# Substitutions in a helical minibinder against a DUF4440 domain-containing protein

A tyrosine, offering both an aromatic ring and a hydroxyl, lies among charged and hydrophobic side chains on the strands of the target, a DUF4440 domain-containing protein. A 64-residue minibinder is modelled against this surface. All structures and effects on binding described here are computed, not measured.

Target sequence: MDIDLIISVINPLHQKADQAFQDKDIETYASIFDYNFEFKGSDAKPVKLRDYKLDIQSLFKNSKSIETSHYRIKSSFEDGMFTEKVARKSVIIKPKLLLLTKKQTIQTEEVYHWKNVNGEWKVMAIEVVLEEKY

Starting binder: MTRDEIWDLRQAFAEAAQRGNDDEAERYALRLLAIIESEGLRLGFRAEAEEFLRERRRQRRARQ

Folding the sequences together gives this model.
């Protein structure tokens, strides 16, 4: 399969997930993840899908607004696995006392591993390889 | 230069390289590396910018 063709299918899935994340729509966000999905945060042990969803829901509840975007740094396709490294920027507005807010910006570099599972591309794993919060 | 401004420049580099606009991508890569060195920043994309510039130099030699 041509890597450009794979990218053309995966890009809309990324867009859907980013929009869902901004909309705090956990079910749509998680729809691109495989059942056996694992998330490995910076300097953390892998977390399985159920706990990852709980972490994201907690983030949603503690956030007034969320903006996120990414771009692909590089990618490859080997042995049925599409692997890509992306740069991501997320801006999260958190509520504080007395109607004040705090802005947190997070920049990451993330490795996504995708497989085609029964005709659907699914994310098998995300690994955060660089993280900066400010 | 702020982290947000560096982000915009990183994105411009990646988009130019993806479109095959190699002269523009090279200008962005050189500027990014200069900022990283002058400000002592540790950014993960440093290796990607350096690899791009090395490949550009190799391509120029091969076409001479």

Initially, W7, R10, Q11 and A14 of binder helix 1 surround that tyrosine, Y71. Binder R3 and D4 form salt bridges with target E132 and K89, respectively, while F45 and E48 reach the target from helix 3. All substitutions are in the binder.

## 1. E48L

E48L is predicted to be deleterious relative to the starting design. The helix 3 glutamate rests against target I73 and forms a salt bridge with K85. Leucine cannot pair with lysine, which may explain the loss, although the variant cannot be placed reliably on the target.

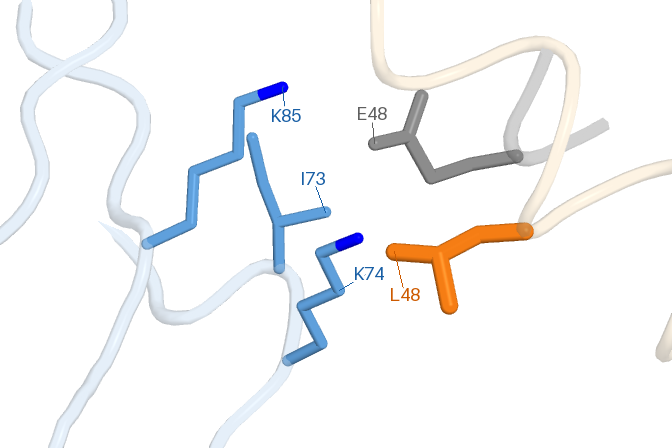
E48L, with the old side chain in gray, the new in orange, and target I73, K74 and K85 in blue. Only one of the repeated predictions is pictured each time, with dashes for its possible hydrogen bonds; only those that persist from model to model count as bonds in the text.

## 2. D4R/G44P

The calculation strongly disfavors D4R/G44P. Binder D4 pairs with target K89 and hydrogen-bonds to Y134, while G44 grazes target K85, E109 and L130. No dependable binding geometry emerges. Arginine could repel K89 and proline could distort helix 3, but their effects are not separated.

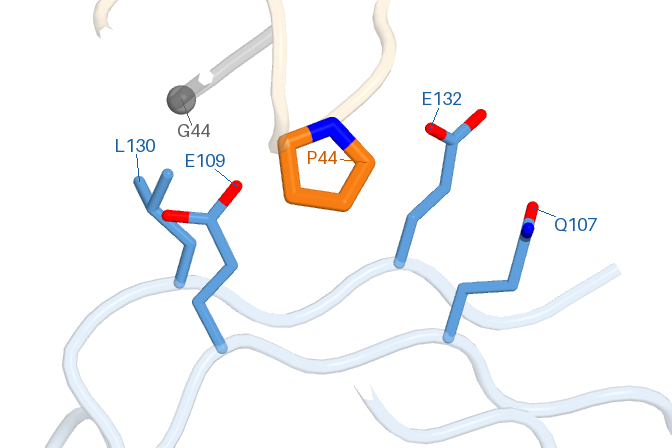
G44P beside target Q107, E109, L130 and E132.

## 3. R10N/E39Q

R10N/E39Q is predicted to strengthen binding and becomes the best design so far. N10 gives up arginine's salt bridge to target E109 but still hydrogen-bonds to Y71 and now packs against it. Binder W7 and Q18 gain hydrogen bonds to target Y71 and the R72 backbone, respectively, while binder R3 loses its bond to Q107. Position 39, in helix 2, makes no lasting contact before or after, yet neither substitution can be credited alone.

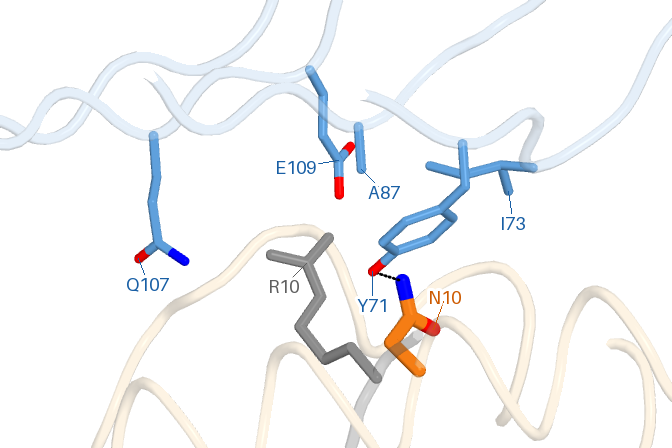
R10N with target Y71, I73, A87, Q107 and E109.

## 4. Q11E/L43Y

Q11E/L43Y is predicted to weaken binding greatly. Binder Q11 lies against target Y71 and shares a backbone hydrogen bond with it, and loop residue L43 contacts target E132. The variant's placement is uncertain, so either the added charge or the bulkier ring could be responsible.

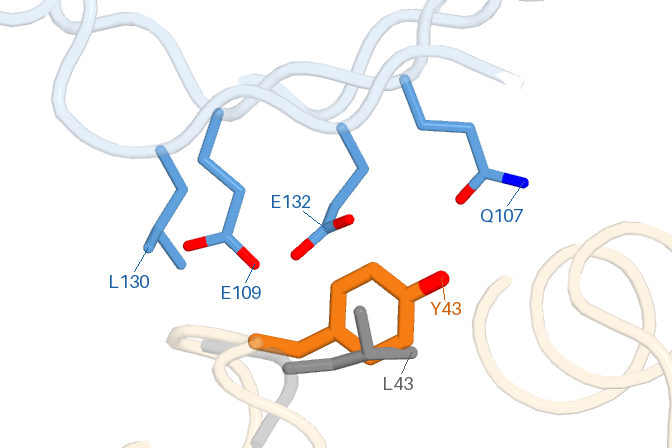
L43Y near target Q107, E109, L130 and E132.

## 5. E48V

E48V is strongly disfavored by the calculation and yields no reliable complex. In the best design so far, E48 contacts target I73 and forms salt bridges with K74 and K85. Valine, like leucine, removes the complementary charge, and its low helix propensity may add to the cost.

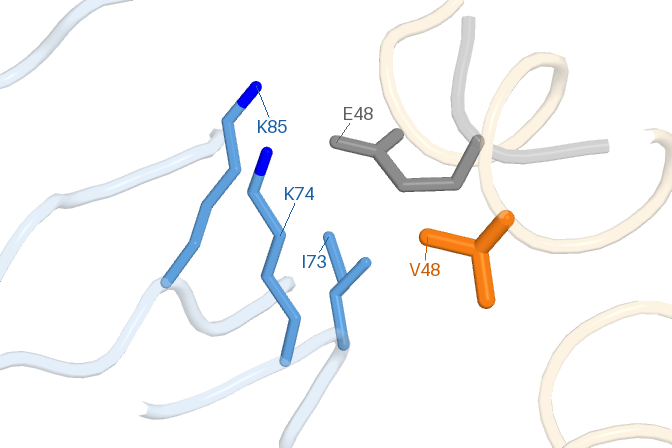
E48V with target I73, K74 and K85.

## 6. S38E

S38E is predicted to be beneficial and is carried forward. Neither side chain at this helix 2 position steadily touches the target. Elsewhere, binder R3 and A14 gain packing against target E132 and Y71, respectively, and binder W7 leaves A87. These shifts do not clearly explain the gain.

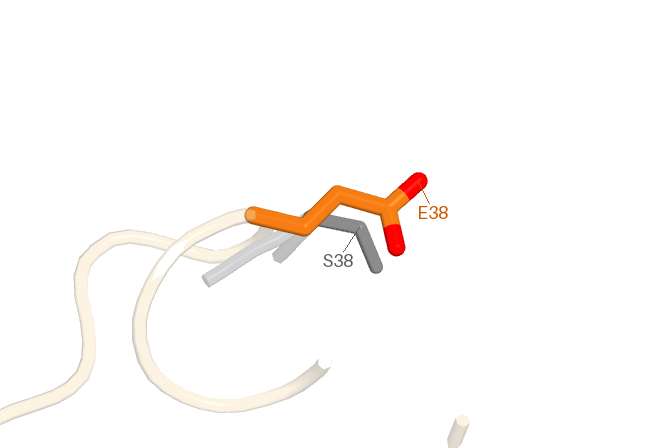
S38E, with no target residue close enough to be drawn.

## 7. F45E

A large weakening of binding is predicted for F45E. The phenylalanine packs against target I73 and E109 and makes a backbone hydrogen bond to the latter. Glutamate loses these contacts and puts a negative charge near E109, probably an unfavorable pairing in this background. Binder N10 also disengages from Y71.

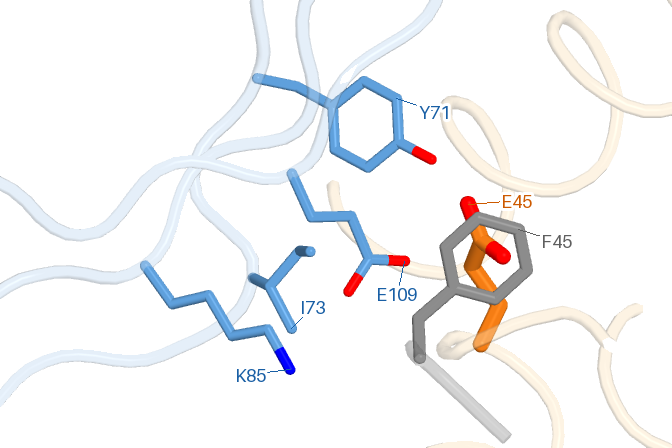
F45E beside target Y71, I73, K85 and E109.

## 8. G44K

G44K is predicted to be highly deleterious. Glycine's backbone hydrogen bond to target E109 gives way to lysine packing against L130, and neighboring binder F45 loses contact with I73. Having no side chain here may let helix 3 approach the strands closely.

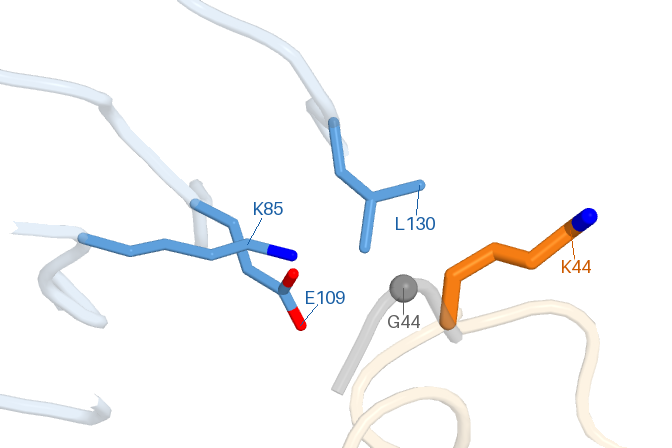
G44K with target K85, E109 and L130.

## 9. Q11V/L43I

The calculation heavily disfavors Q11V/L43I. V11 still touches target Y71 but lacks the backbone hydrogen bond seen with glutamine. I43 settles against target E132, whereas leucine only brushes E109 and L130, and binder R3 loses its own packing against E132. Either substitution could account for the result.

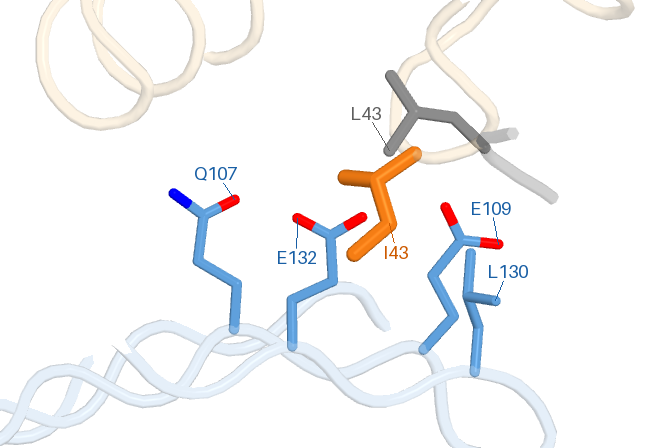
L43I near target Q107, E109, L130 and E132.

## 10. Q11V

Q11V alone is also predicted to weaken binding greatly, so the preceding loss does not require L43I. Packing against target Y71 persists, but backbone hydrogen bonds to it from binder positions 7 and 11 disappear, as does the bond from Q18 to target R72. The branched valine may change how helix 1 sits.

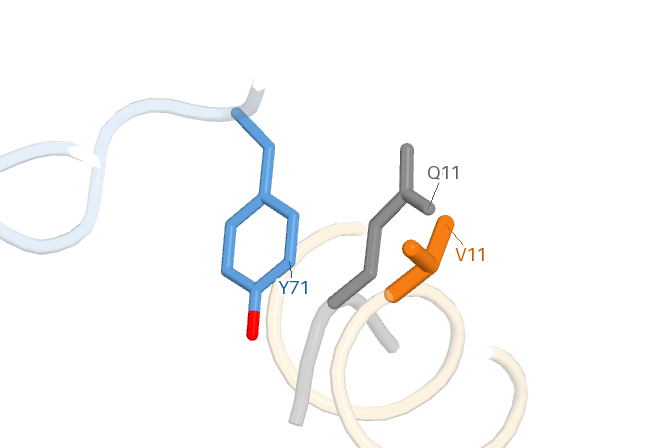
Q11V beside target Y71.

## 11. W7V

W7V is predicted to be severely deleterious. The tryptophan spreads across target Y71, R88, K89 and Q107, and the valine variant has no well-defined bound position. Such a small side chain probably cannot cover the surface that the indole ring does.

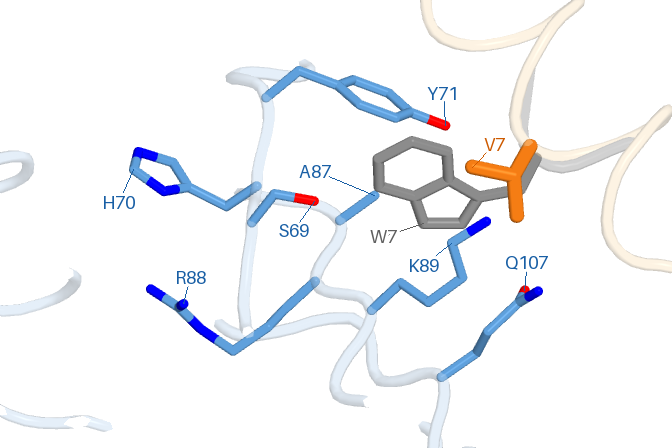
W7V laid onto the earlier design's pose, with target residues including Y71, A87, R88, K89 and Q107.

## 12. N10R/L43I

N10R/L43I is strongly disfavored by the calculation. Arginine keeps the contacts with target Y71 and restores the salt bridge to E109, while I43, like leucine, only skims the target. However, binder W7 and Q18 lose hydrogen bonds, and F45 loses its packing against E109. Neither substitution is isolated, but an added salt bridge evidently does not guarantee improvement.

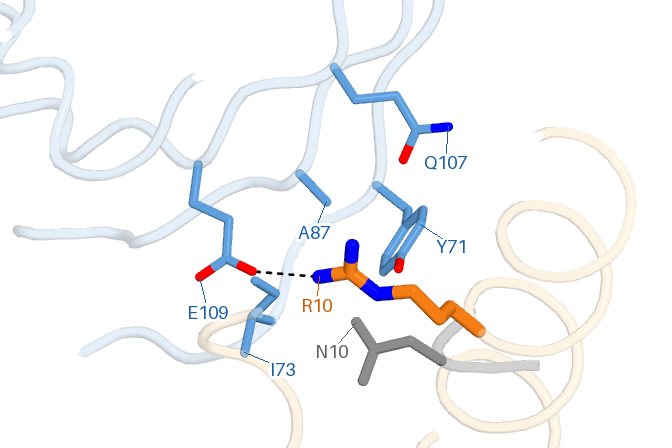
N10R with target Y71, I73, A87, Q107 and E109.

## 13. N10R/F45E

N10R/F45E is favored by the calculation and becomes the best design so far. R10 adds a salt bridge with target E109 to the Y71 contacts that asparagine makes. E45 lies near E109, retains phenylalanine's packing against I73 and hydrogen-bonds to Y71.

F45E alone is strongly disfavored in the same background (trial 7), so its effect depends on position 10. Arginine plausibly offsets the repulsion between binder E45 and target E109.

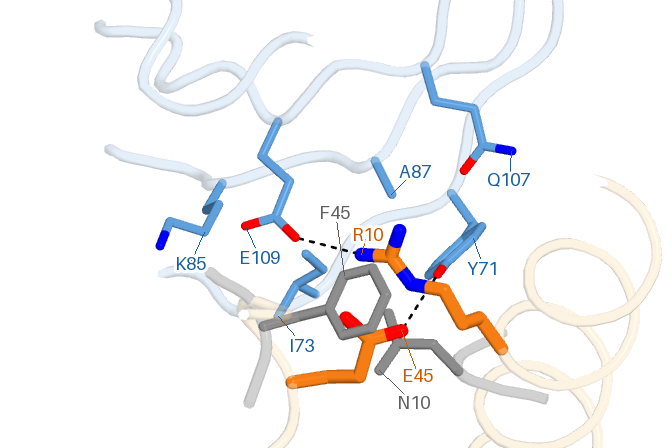
N10R/F45E with target Y71, I73, K85, A87, Q107 and E109.

## 14. E48H

Weaker binding is predicted for E48H. The glutamate now rests against target K74 without a salt bridge, whereas histidine makes only marginal contact with I73. As with leucine and valine, an acid appears better suited to this lysine-bearing patch.

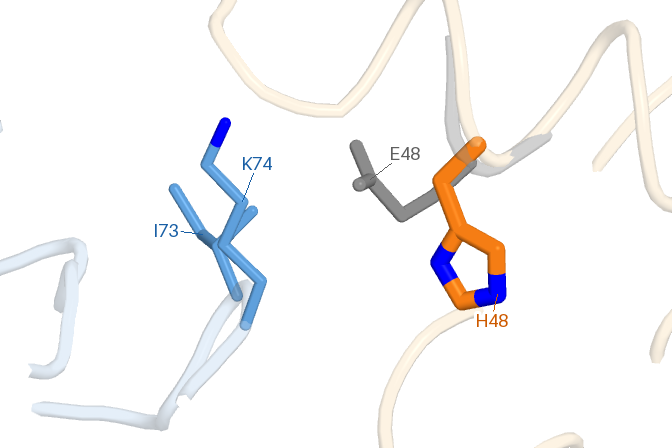
E48H beside target I73 and K74.

## 15. E45D

E45D is predicted to be beneficial and is retained. Aspartate preserves the hydrogen bond to target Y71, the packing against I73 and the proximity to E109. Binder R10 gains a hydrogen bond to target Q107, suggesting that the shorter acid lets this polar cluster fit together better.

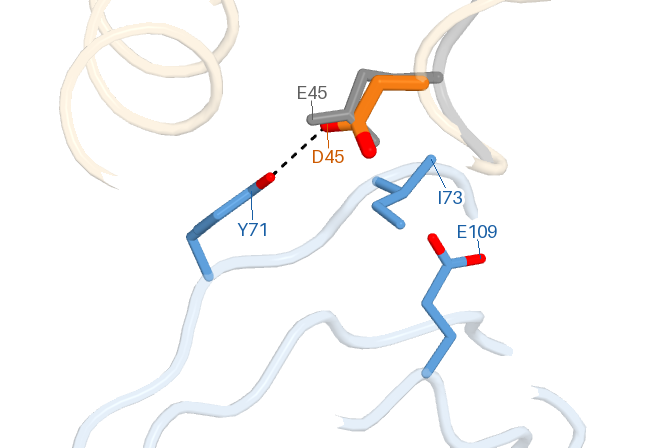
E45D with target Y71, I73 and E109.

## 16. R10V

R10V is predicted to weaken binding sharply. Arginine hydrogen-bonds to target Y71 and Q107 and pairs with E109, and the variant cannot be positioned with confidence. Valine's side chain offers none of this chemistry and presumably leaves the charges of binder D45 and target E109 uncompensated.

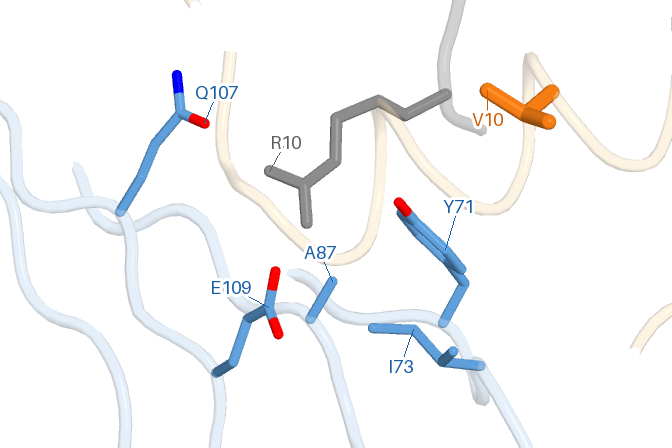
R10V laid onto the earlier design's pose, with target Y71, I73, A87, Q107 and E109.

## 17. R10T/E48R

The calculation strongly disfavors R10T/E48R. Threonine keeps the contacts with target Y71 but not those with Q107 or E109. R48 touches target I73 but loses K74, and binder D45 shifts its packing from I73 to Y71. The missing salt bridge and a positive charge near the target's lysines may both contribute.

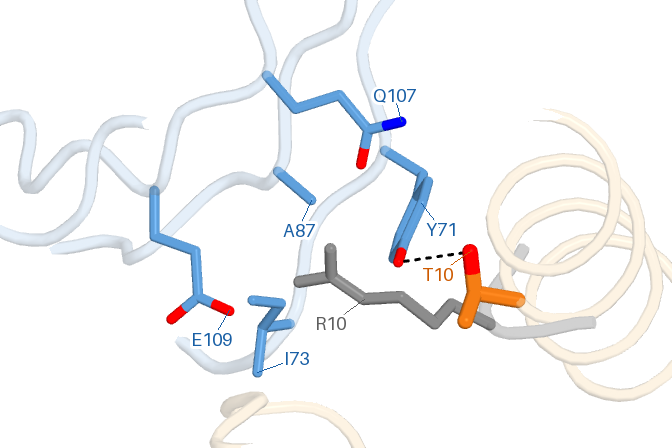
R10T with target Y71, I73, A87, Q107 and E109.

## 18. D4T

D4T is predicted to be deleterious. Aspartate pairs with target K89 and both hydrogen-bonds to and packs against Y134, while threonine scarcely reaches K89. Binder R3, W7 and R10 all lose contacts with target Q107, suggesting that D4 helps hold helix 1 in place.

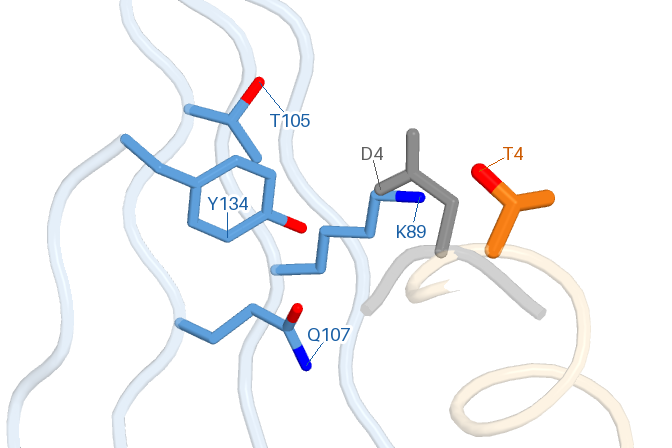
D4T beside target K89, T105, Q107 and Y134.

## What the target wants from a binder

The best design overall comes from trial 15 and carries S38E/E39Q/F45D relative to the start, with position 10 returned to arginine. The calculation favors it by a large margin over the starting design, and its interface is confidently predicted.

Final binder: MTRDEIWDLRQAFAEAAQRGNDDEAERYALRLLAIIEEQGLRLGDRAEAEEFLRERRRQRRARQ

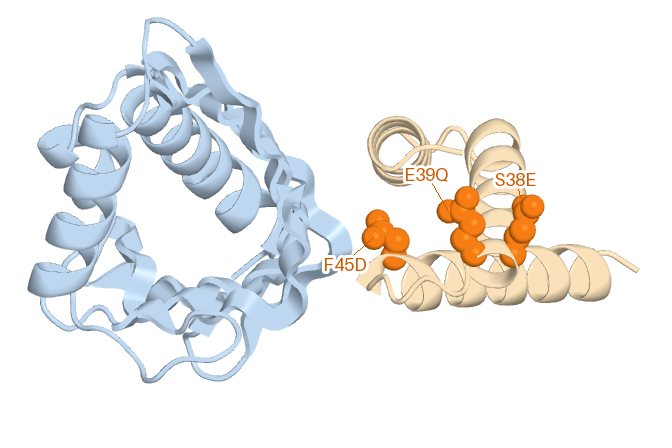
The final complex, with the target in pale blue, the binder in pale orange and side chains that differ from the start as orange spheres.

The predictions favor a helix that surrounds target Y71, with a large aromatic at binder position 7, glutamine at 11 and A14 alongside. Complementary charges flank this core: binder R3 meets target E132, binder D4 meets K89, and binder E48 lies by K74. Positions 10 and 45 are best chosen together. Arginine at 10 with an acid at 45, preferably aspartate, engages target Y71, I73, Q107 and E109. Glycine is preferred at 44, where the backbone bonds to E109. Binder E38 and Q39 lie outside the interface, and only E38 is shown to be favored on its own.

The predictions argue against valine at binder positions 7, 10 or 11, removing the acid at 4 or 48, a long side chain at 44, and an acid at 45 without arginine at 10. Substitutions at L43 occur only in disfavored pairs, so its own requirements remain unresolved.